# Mutating a minibinder against a bacterial YCII-related domain-containing protein

The target is a bacterial YCII-related domain-containing protein.

Target sequence: MANYVLIYNDGKLPKTDAENEVIMAAWVKWFGDIGAALIDAGNPFGKSTAVATDGTVQAGAPSGLTGYTILSADSLDAATAWAKNCPHLSSGGIVEVYETLQVM

Starting binder sequence: ETARENVTSALEILARAVSKAKGPDSDAAKAVRRAAEGVRKSRTDGEALEAVRKLLEDPAVDQPYKQIFLFFAARYLMELMS

Computed backbone of the complex, before any changes:
């Protein structure tokens, strides 16, 4: 059992109220299905910067990540199975899944 | 549409989704509907933001539903705060 971070990239904003309703309902259902394993439903990312070794600051992180969710799962495979049903995919987005290591 | 109208629309859409998931008479669905009405009836951006704050602080609304709302409404909320 570990915590997994789902990292979102890409995806298209819904253009109509009907699209908004379908997508919002899918998120409500998906989070509900995860249930108690959902650690943090997440937030969209806003503005970002990148800081280089020499302290130079770039506006906009080059990775272009758009949000995150944190869930608990028994394995990377189990967390990936949850990610396969994430509504972000149906919006044309990419979901990356990272195991977090509890070192303390 | 104004930022307040867009926030109202997002809350009304969320209220329908929560009603389907938890029942139309659930405390969560009622709370989201109250927030939608509060924003819809607001006369100022400050009143609309207060209605949103009450929703985000309301323990009857599951945290994931608050986060879904923020995901869809963030750009409009930023406009209200500007």
């Amino acid at each position: 059992m570990a915590n997994y971070v789902l990292i979102y990239n890409d995806g298209k904003l819904p253009k109509t109220d009907a699209e908004n309703e379908v997508i919002m309902a899918a998120w409500v259902k998906w989070f509900g299905d995860i249930g108690a394993a959902l650690i943090d439903a997440g937030n969209p990312f806003g503005k970002s910067t990148a800081v280089a070794t020499d302290g130079t600051v770039q506006a906009g992180a080059p990775s272009g990540l758009t949000g995150y969710t944190i869930l608990s799962a028994d394995s990377l495979d189990a967390a990936t199975a949850w990610a396969k049903n994430c509504p972000h995919l149906s919006s044309g987005g990419i979901v990356e899944v990272y195991e977090t290591l509890q070192v303390m | 549409e104004t930022a307040r109208e867009n926030v109202t629309s997002a809350l009304e859409i969320l209220a329908r989704a929560v009603s389907k998931a938890k029942g139309p008479d659930s405390d969560a669905a009622k709370a989201v509907r109250r927030a939608a009405e509060g924003v819809r009836k607001s006369r100022t951006d400050g009143e609309a933001l207060e209605a949103v704050r009450k929703l985000l602080e309301d323990p009857a609304v599951d945290q994931p539903y608050k986060q879904i709302f923020l995901f869809f409404a963030a750009r409009y909320l930023m406009e209200l705060m500007s």

Nothing here has been measured, and all structures and effects on binding are computed predictions.

## Helix 1 and helix 4 of the binder

Step 1 mutates alanine 17 to leucine in the binder's helix 1, and is predicted to strengthen binding. Ala17 rests against Ala25 and Val28 on a target helix, whereas Leu17 lies against the target's Met24 and Ala25. The larger nonpolar side chain probably covers this hydrophobic surface more fully. The variant becomes the current lead, on which the next mutation is made.

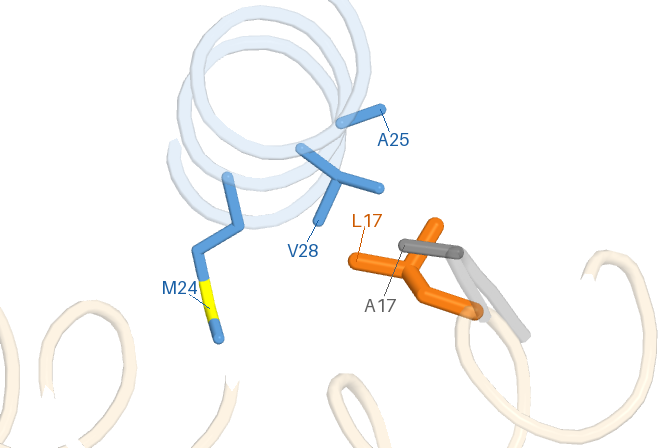
Alanine 17 to leucine, with the old side chain in gray, the new one in orange, and target residues Met24, Ala25 and Val28 in blue. Here and below, any dashes link polar atoms that lie close in one sampled model; the discussion ignores those that don't recur across predictions.

In step 2, alanine 74 to histidine in helix 4 is predicted to be damaging. Both side chains touch Pro44 in a target loop, so the bulkier, more polar ring finds no new partner. The contacts do not otherwise explain the loss, and the current lead keeps Ala74.

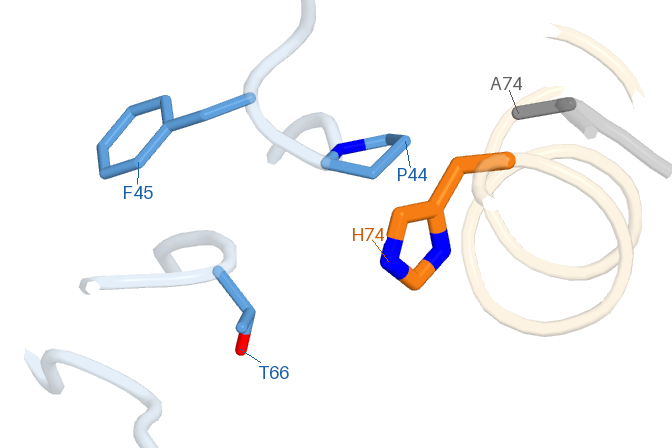
Alanine 74 to histidine, beside target residues Pro44, Phe45 and Thr66.

Step 3 changes leucine 14 to phenylalanine in helix 1, which is predicted to weaken binding sharply. Leu14 leans on the target's Met24, but the variant cannot be placed on the target with confidence, so its contacts are unknown. A rigid aromatic ring may not fit the space that suits a branched aliphatic chain. Leu14 stays.

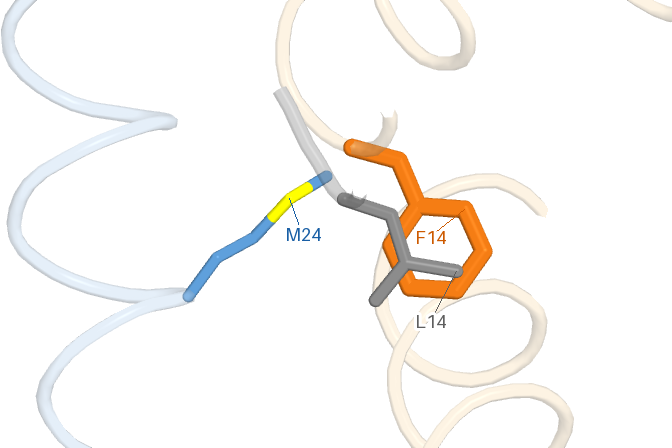
Leucine 14 to phenylalanine, with target residue Met24.

## Helix 4 along the target loop

Phenylalanine 71 to tyrosine, the helix 4 mutation of step 4, is predicted to be tolerated, with little net effect. Phe71 meets the target's Tyr8, Gly42, Asn43 and Pro44. Tyr71 instead meets Trp27 and His88, and forms a hydrogen bond to the latter.

Elsewhere, the binder's Ser9 and Gln63 gain hydrogen bonds to the target's Asp17 and Ala41 backbone, respectively. Binder Gln67 loses its bonds to target Asp40 and Ala41, and binder Leu14 leaves target Met24. These gains and losses may cancel, and the mutation is not kept.

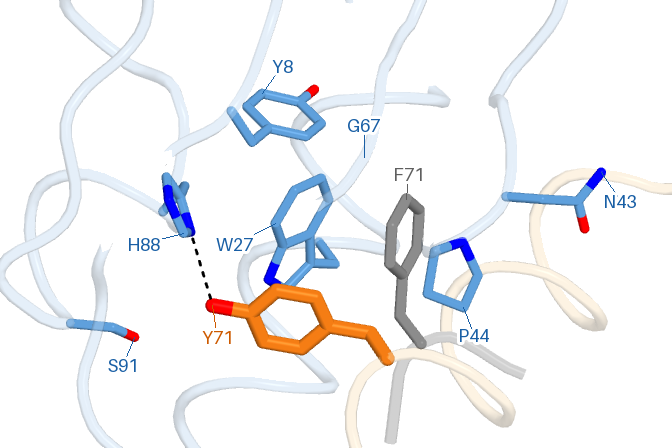
Phenylalanine 71 to tyrosine, among target residues including Tyr8, Trp27, Pro44 and His88.

Step 5, glutamine 67 to threonine in helix 4, is predicted to be highly advantageous. Gln67 forms hydrogen bonds with the target's Asp40 and the backbone of Ala41 and Gly42. Thr67 retains only the Gly42 bond, but still lies against Ala41 and Gly42 and adds contact with target Phe31. On helix 1, Ser9 gains a hydrogen bond to target Asp17, and Leu17 reaches target Val28.

Threonine offers a hydroxyl and a methyl group on a short side chain with little flexibility to lose. That compact fit plausibly outweighs the hydrogen bonds given up. This variant is now the current lead.

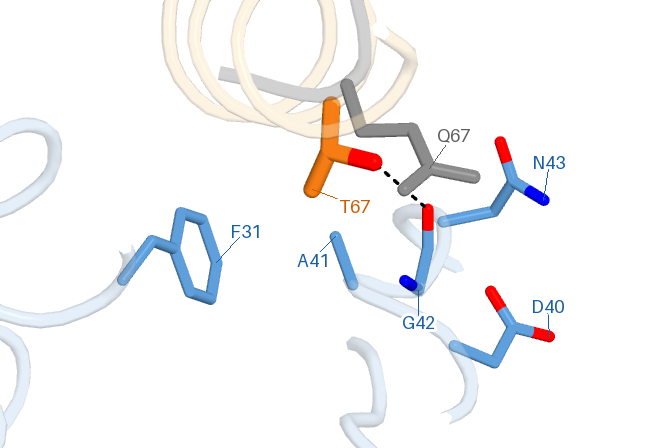
Glutamine 67 to threonine, near target residues Phe31, Asp40, Ala41 and Gly42.

Step 6 repeats phenylalanine 71 to tyrosine, now alongside Thr67, and here it is predicted to weaken binding. Phe71 touches the target's Tyr8, Trp27, Asn43 and Pro44, of which Tyr71 keeps only Pro44. Binder Gln63 gains a hydrogen bond to target Asp40, while binder Pro64 loses target Leu38. Unlike in step 4, the tyrosine makes no bond to His88, which may leave the lost packing uncompensated. The same mutation can thus fare differently once its neighbors change. Phe71 remains.

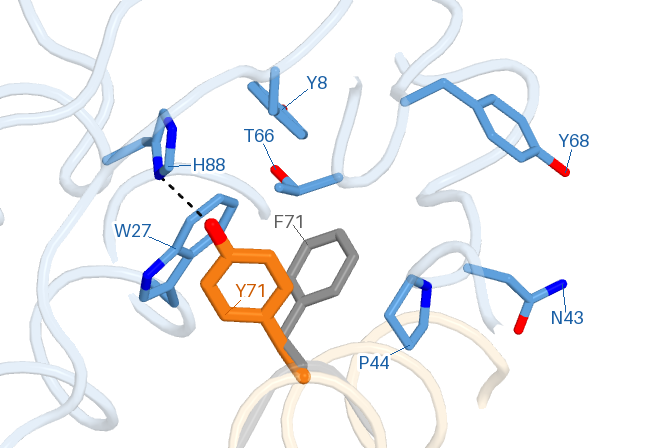
Phenylalanine 71 to tyrosine, with target residues including Tyr8, Trp27, Asn43 and Pro44.

## The two helices across the target surface

Step 7 combines arginine 16 to glutamate in helix 1 with proline 64 to alanine, threonine 67 to isoleucine and phenylalanine 72 to tryptophan in helix 4. The set is predicted to be severely damaging, and yields no reliable bound arrangement.

In the current lead, Arg16 forms a salt bridge with target Glu21, Pro64 touches target Phe31, Leu38 and Ala41, and Phe72 nestles among target Pro14, Ile23, Met24 and Trp27. Glutamate could repel Glu21, isoleucine lacks threonine's hydroxyl, and tryptophan may be too large. No single mutation can be blamed, and all are dropped.

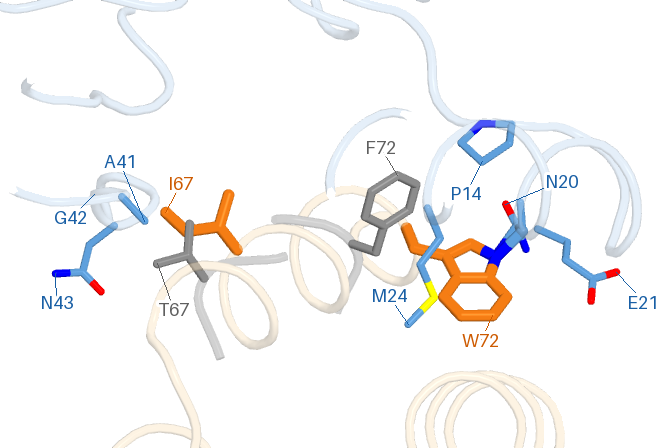
Phenylalanine 72 to tryptophan and threonine 67 to isoleucine, with target residues including Pro14, Met24 and Gly42.

Step 8 changes serine 9 to glycine, isoleucine 13 to histidine and leucine 17 to isoleucine in helix 1, plus leucine 70 to tyrosine in helix 4. Together they are predicted to weaken binding greatly. Gly9 loses the hydrogen bond to target Asp17. His13 keeps the target's Asn20, Glu21 and Met24 as neighbors and adds Asp17, while positions 17 and 70 retain their partners.

Such modest contact changes hardly explain so large a loss. Glycine may loosen the helix, or histidine may suit Met24 poorly, but neither effect is isolated. The current lead stands.

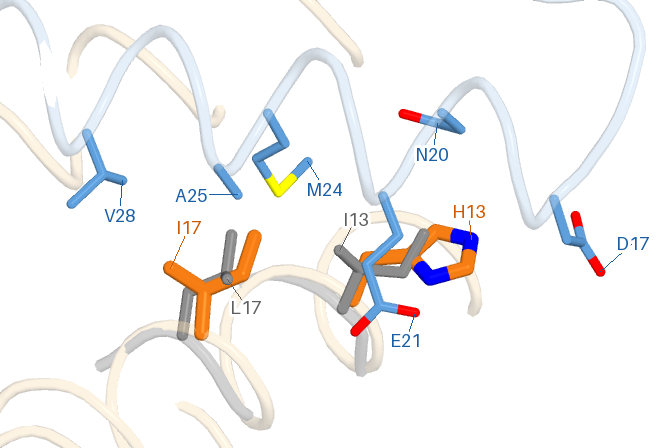
Isoleucine 13 to histidine and leucine 17 to isoleucine, facing target residues including Asp17, Glu21, Met24 and Val28.

## Helix 4 from target Phe31 to Pro44

In step 9, proline 64 to methionine, early in helix 4, is predicted to leave binding about the same. Met64 keeps the target's Phe31 and exchanges Leu38 and Ala41 for Val28, while binder Ile13 picks up target Asp17. One nonpolar patch seems to serve as well as the other, and the current lead retains Pro64.

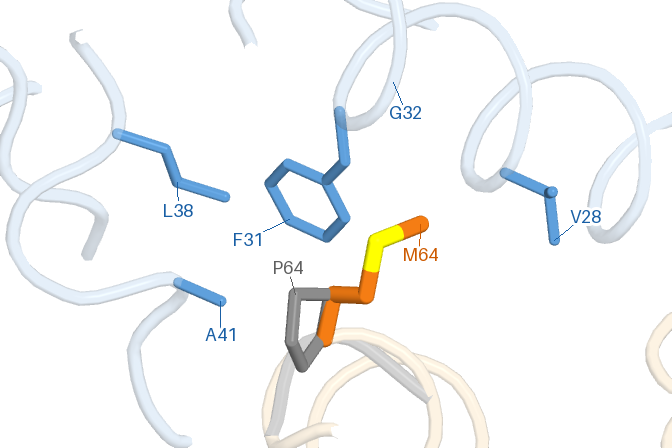
Proline 64 to methionine, near target residues Val28, Phe31, Leu38 and Ala41.

Step 10 alters helix 4 with proline 64 to phenylalanine, threonine 67 to tyrosine, leucine 70 to isoleucine and phenylalanine 71 to tryptophan. This combination is predicted to be very damaging, and no trustworthy complex emerges. The original residues all touch the target loop running from Ala41 to Pro44. Three enlarged side chains could crowd the helix away from it, although their separate effects are unknown. None is carried forward.

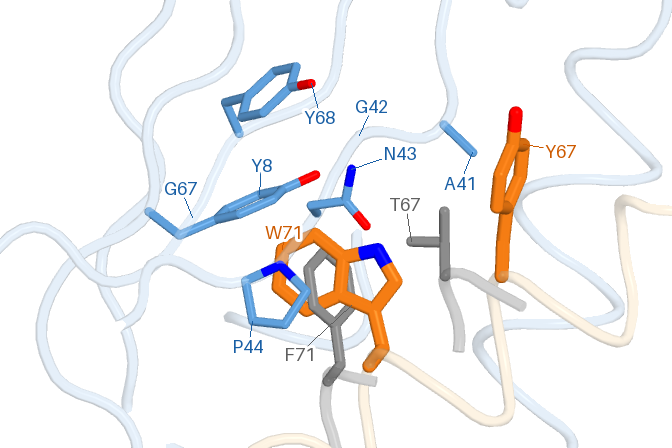
Phenylalanine 71 to tryptophan and threonine 67 to tyrosine, with target residues including Tyr8, Gly42 and Pro44.

Phenylalanine 71 to arginine, in step 11, is predicted to weaken binding. Arg71 keeps the target's Trp27 and forms a hydrogen bond to His88, but gives up Tyr8, Asn43 and Pro44. Binder Ala74 also loses target Pro44, while binder Gln63 gains a bond to target Asp40. The new polar contacts apparently do not repay the loss of the ring and the cost of placing a charge in largely nonpolar surroundings. Phe71 is retained.

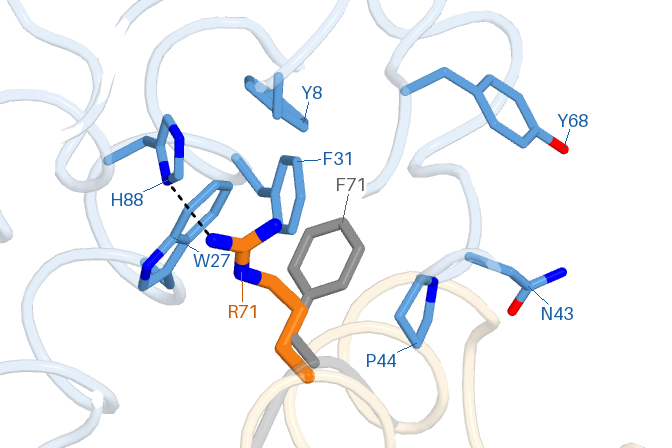
Phenylalanine 71 to arginine, among target residues including Tyr8, Trp27, Pro44 and His88.

Step 12 takes leucine 70 to tryptophan, a mutation predicted to be damaging. Either residue touches only the target's Pro44, so the large indole ring adds bulk without gaining a partner. The contacts offer no clearer cause, and Leu70 stays.

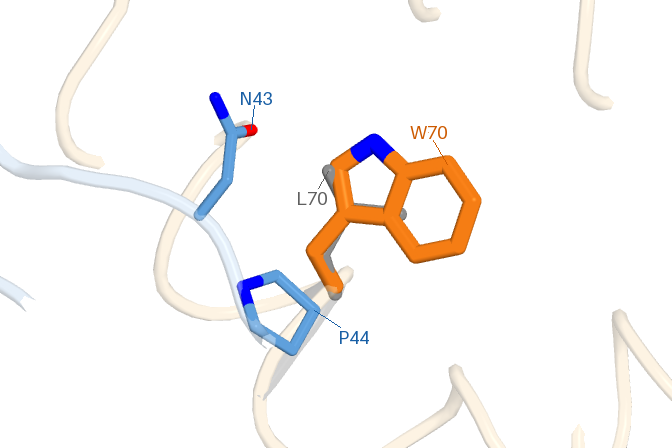
Leucine 70 to tryptophan, beside target residues Asn43 and Pro44.

## Around target Met24 and the interface margins

Step 13 joins alanine 10 to isoleucine in helix 1 with proline 64 to methionine, alanine 74 to histidine and arginine 75 to proline in helix 4. The combination is predicted to be advantageous. Ala10 only grazes the target's Met24, whereas Ile10 settles against it. Met64 again meets target Val28 and Phe31, and His74 and Pro75 keep their predecessors' contacts with target Pro44 and Leu13, respectively. Binder Ile13 gains contact with target Asp17 as binder Ser9 loses its hydrogen bond there.

Fuller burial of Met24 is a plausible explanation, but Ile10 is not tested alone. The gain comes even though His74 was predicted to be damaging in step 2 and proline usually strains a helix. All four mutations enter the current lead, and the credit belongs to the set.

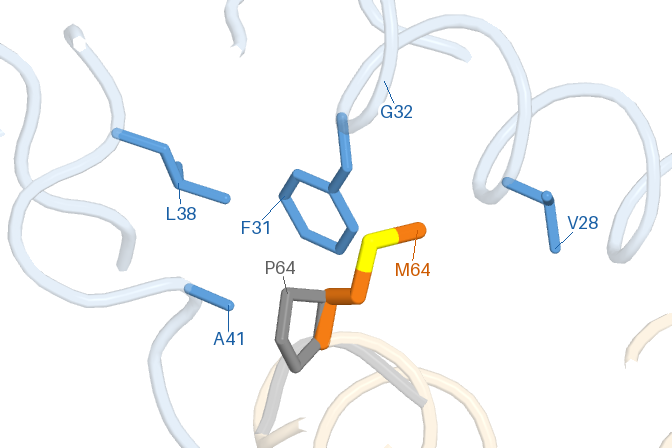
Proline 64 to methionine, with target residues including Val28, Phe31 and Gly32.

Step 14 introduces isoleucine 13 to valine, leucine 14 to lysine and leucine 17 to proline in helix 1, with isoleucine 68 to phenylalanine in helix 4. These are predicted to weaken binding drastically, leaving the binder's position uncertain. All four original residues touch the target's Met24, and Ile68 also meets its Trp27, Val28 and Phe31. A charge in this hydrophobic cluster, a kinked helix or an oversized ring could each contribute. The variant is discarded.

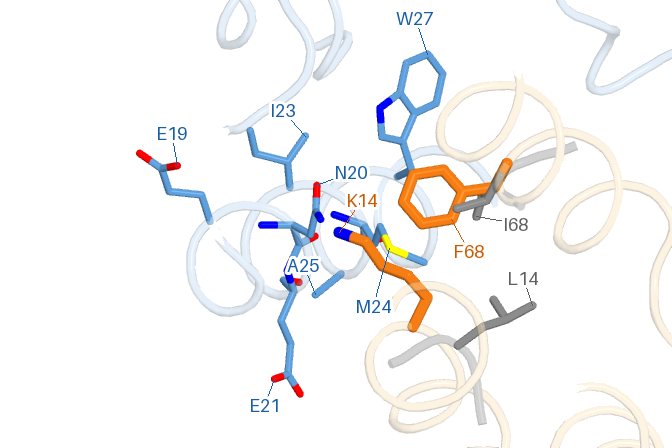
Isoleucine 68 to phenylalanine and leucine 14 to lysine, overlaid on the earlier design's pose, with target residues including Met24 and Trp27.

In step 15, leucine 70 to methionine in helix 4 is predicted to be tolerated. Met70 rests on the target's Pro44 just as Leu70 does. A flexible nonpolar chain of similar size seems to fit where tryptophan fared worse, but it brings no clear gain and is not adopted.

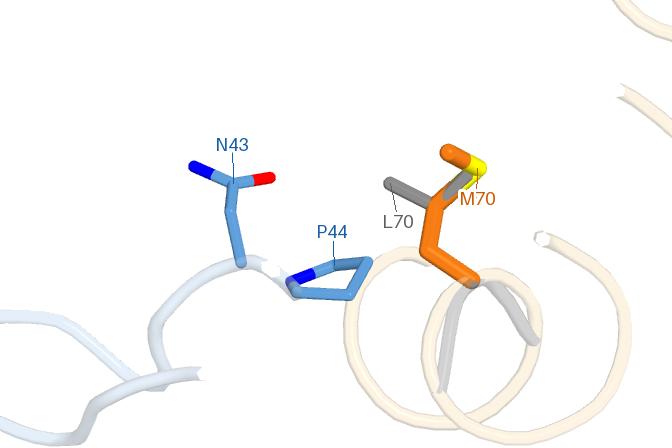
Leucine 70 to methionine, beside target residues Asn43 and Pro44.

Little change in binding is predicted for step 16, methionine 64 to arginine. Arg64 keeps the target's Phe31 and trades Val28 for Leu38. Its aliphatic stem can probably supply the packing while the charged tip stays in water. The current lead keeps Met64.

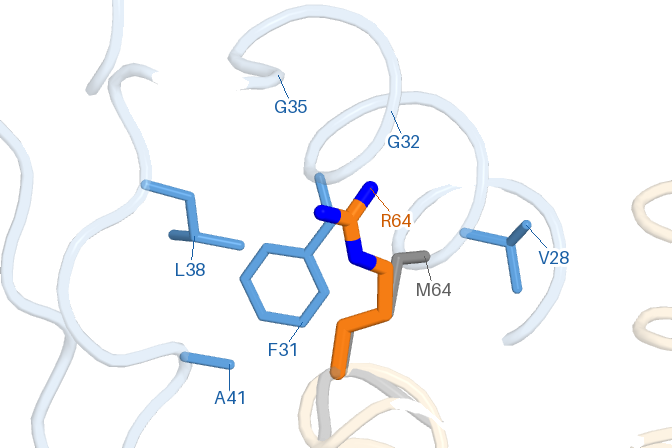
Methionine 64 to arginine, near target residues Val28, Phe31 and Leu38.

Step 17, glutamate 37 to aspartate in helix 2, is predicted to be neutral. Neither side chain makes lasting contact with the target, and the charge is conserved, which probably explains the lack of effect. Glu37 remains.

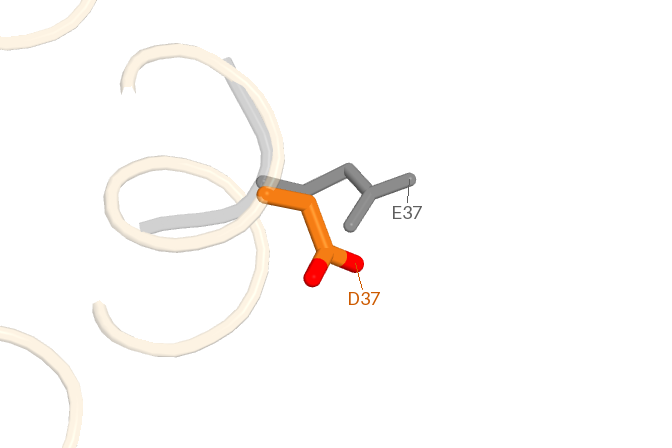
Glutamate 37 to aspartate, with no target residue near enough to be shown.

## What the target wants from a binder

The best design overall is that of step 13, which is predicted to bind far better than the starting binder. It carries Leu17 from step 1, Thr67 from step 5, and Ile10, Met64, His74 and Pro75 from step 13.

Final binder sequence: ETARENVTSILEILARLVSKAKGPDSDAAKAVRRAAEGVRKSRTDGEALEAVRKLLEDPAVDQMYKTIFLFFAHPYLMELMS

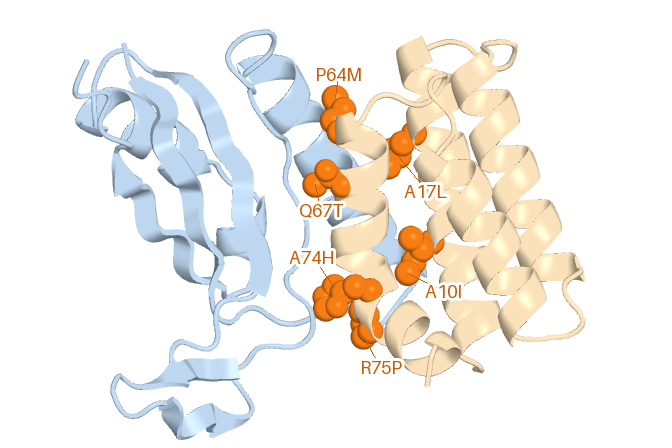
The final complex, with the target in pale blue, the binder in pale orange, and side chains that differ from the start as orange spheres.

The predictions favor a hydrophobic face built from two binder helices. On helix 1, aliphatic side chains at positions 10, 13, 14 and 17 surround the target's Met24, while Arg16 pairs with its Glu21. On helix 4, Tyr65, Ile68 and Phe72 together cover the same target helix from Ile23 to Phe31. Against the target loop, the preference is for a compact threonine at position 67, bonded to the Gly42 backbone, and a phenylalanine at 71, set among Tyr8, Trp27, Asn43 and Pro44. Position 70 suits a medium-sized nonpolar residue, and position 64 accepts proline, methionine or arginine.

The predictions disfavor phenylalanine at 14, tryptophan at 70 and arginine at 71, as well as tyrosine at 71 once Thr67 is present. They also disfavor the combinations that crowd the target loop with large rings or disturb the cluster around Met24, though individual causes there remain unresolved. On this surface, well-fitted nonpolar packing appears to count for more than extra bulk or additional hydrogen bonds.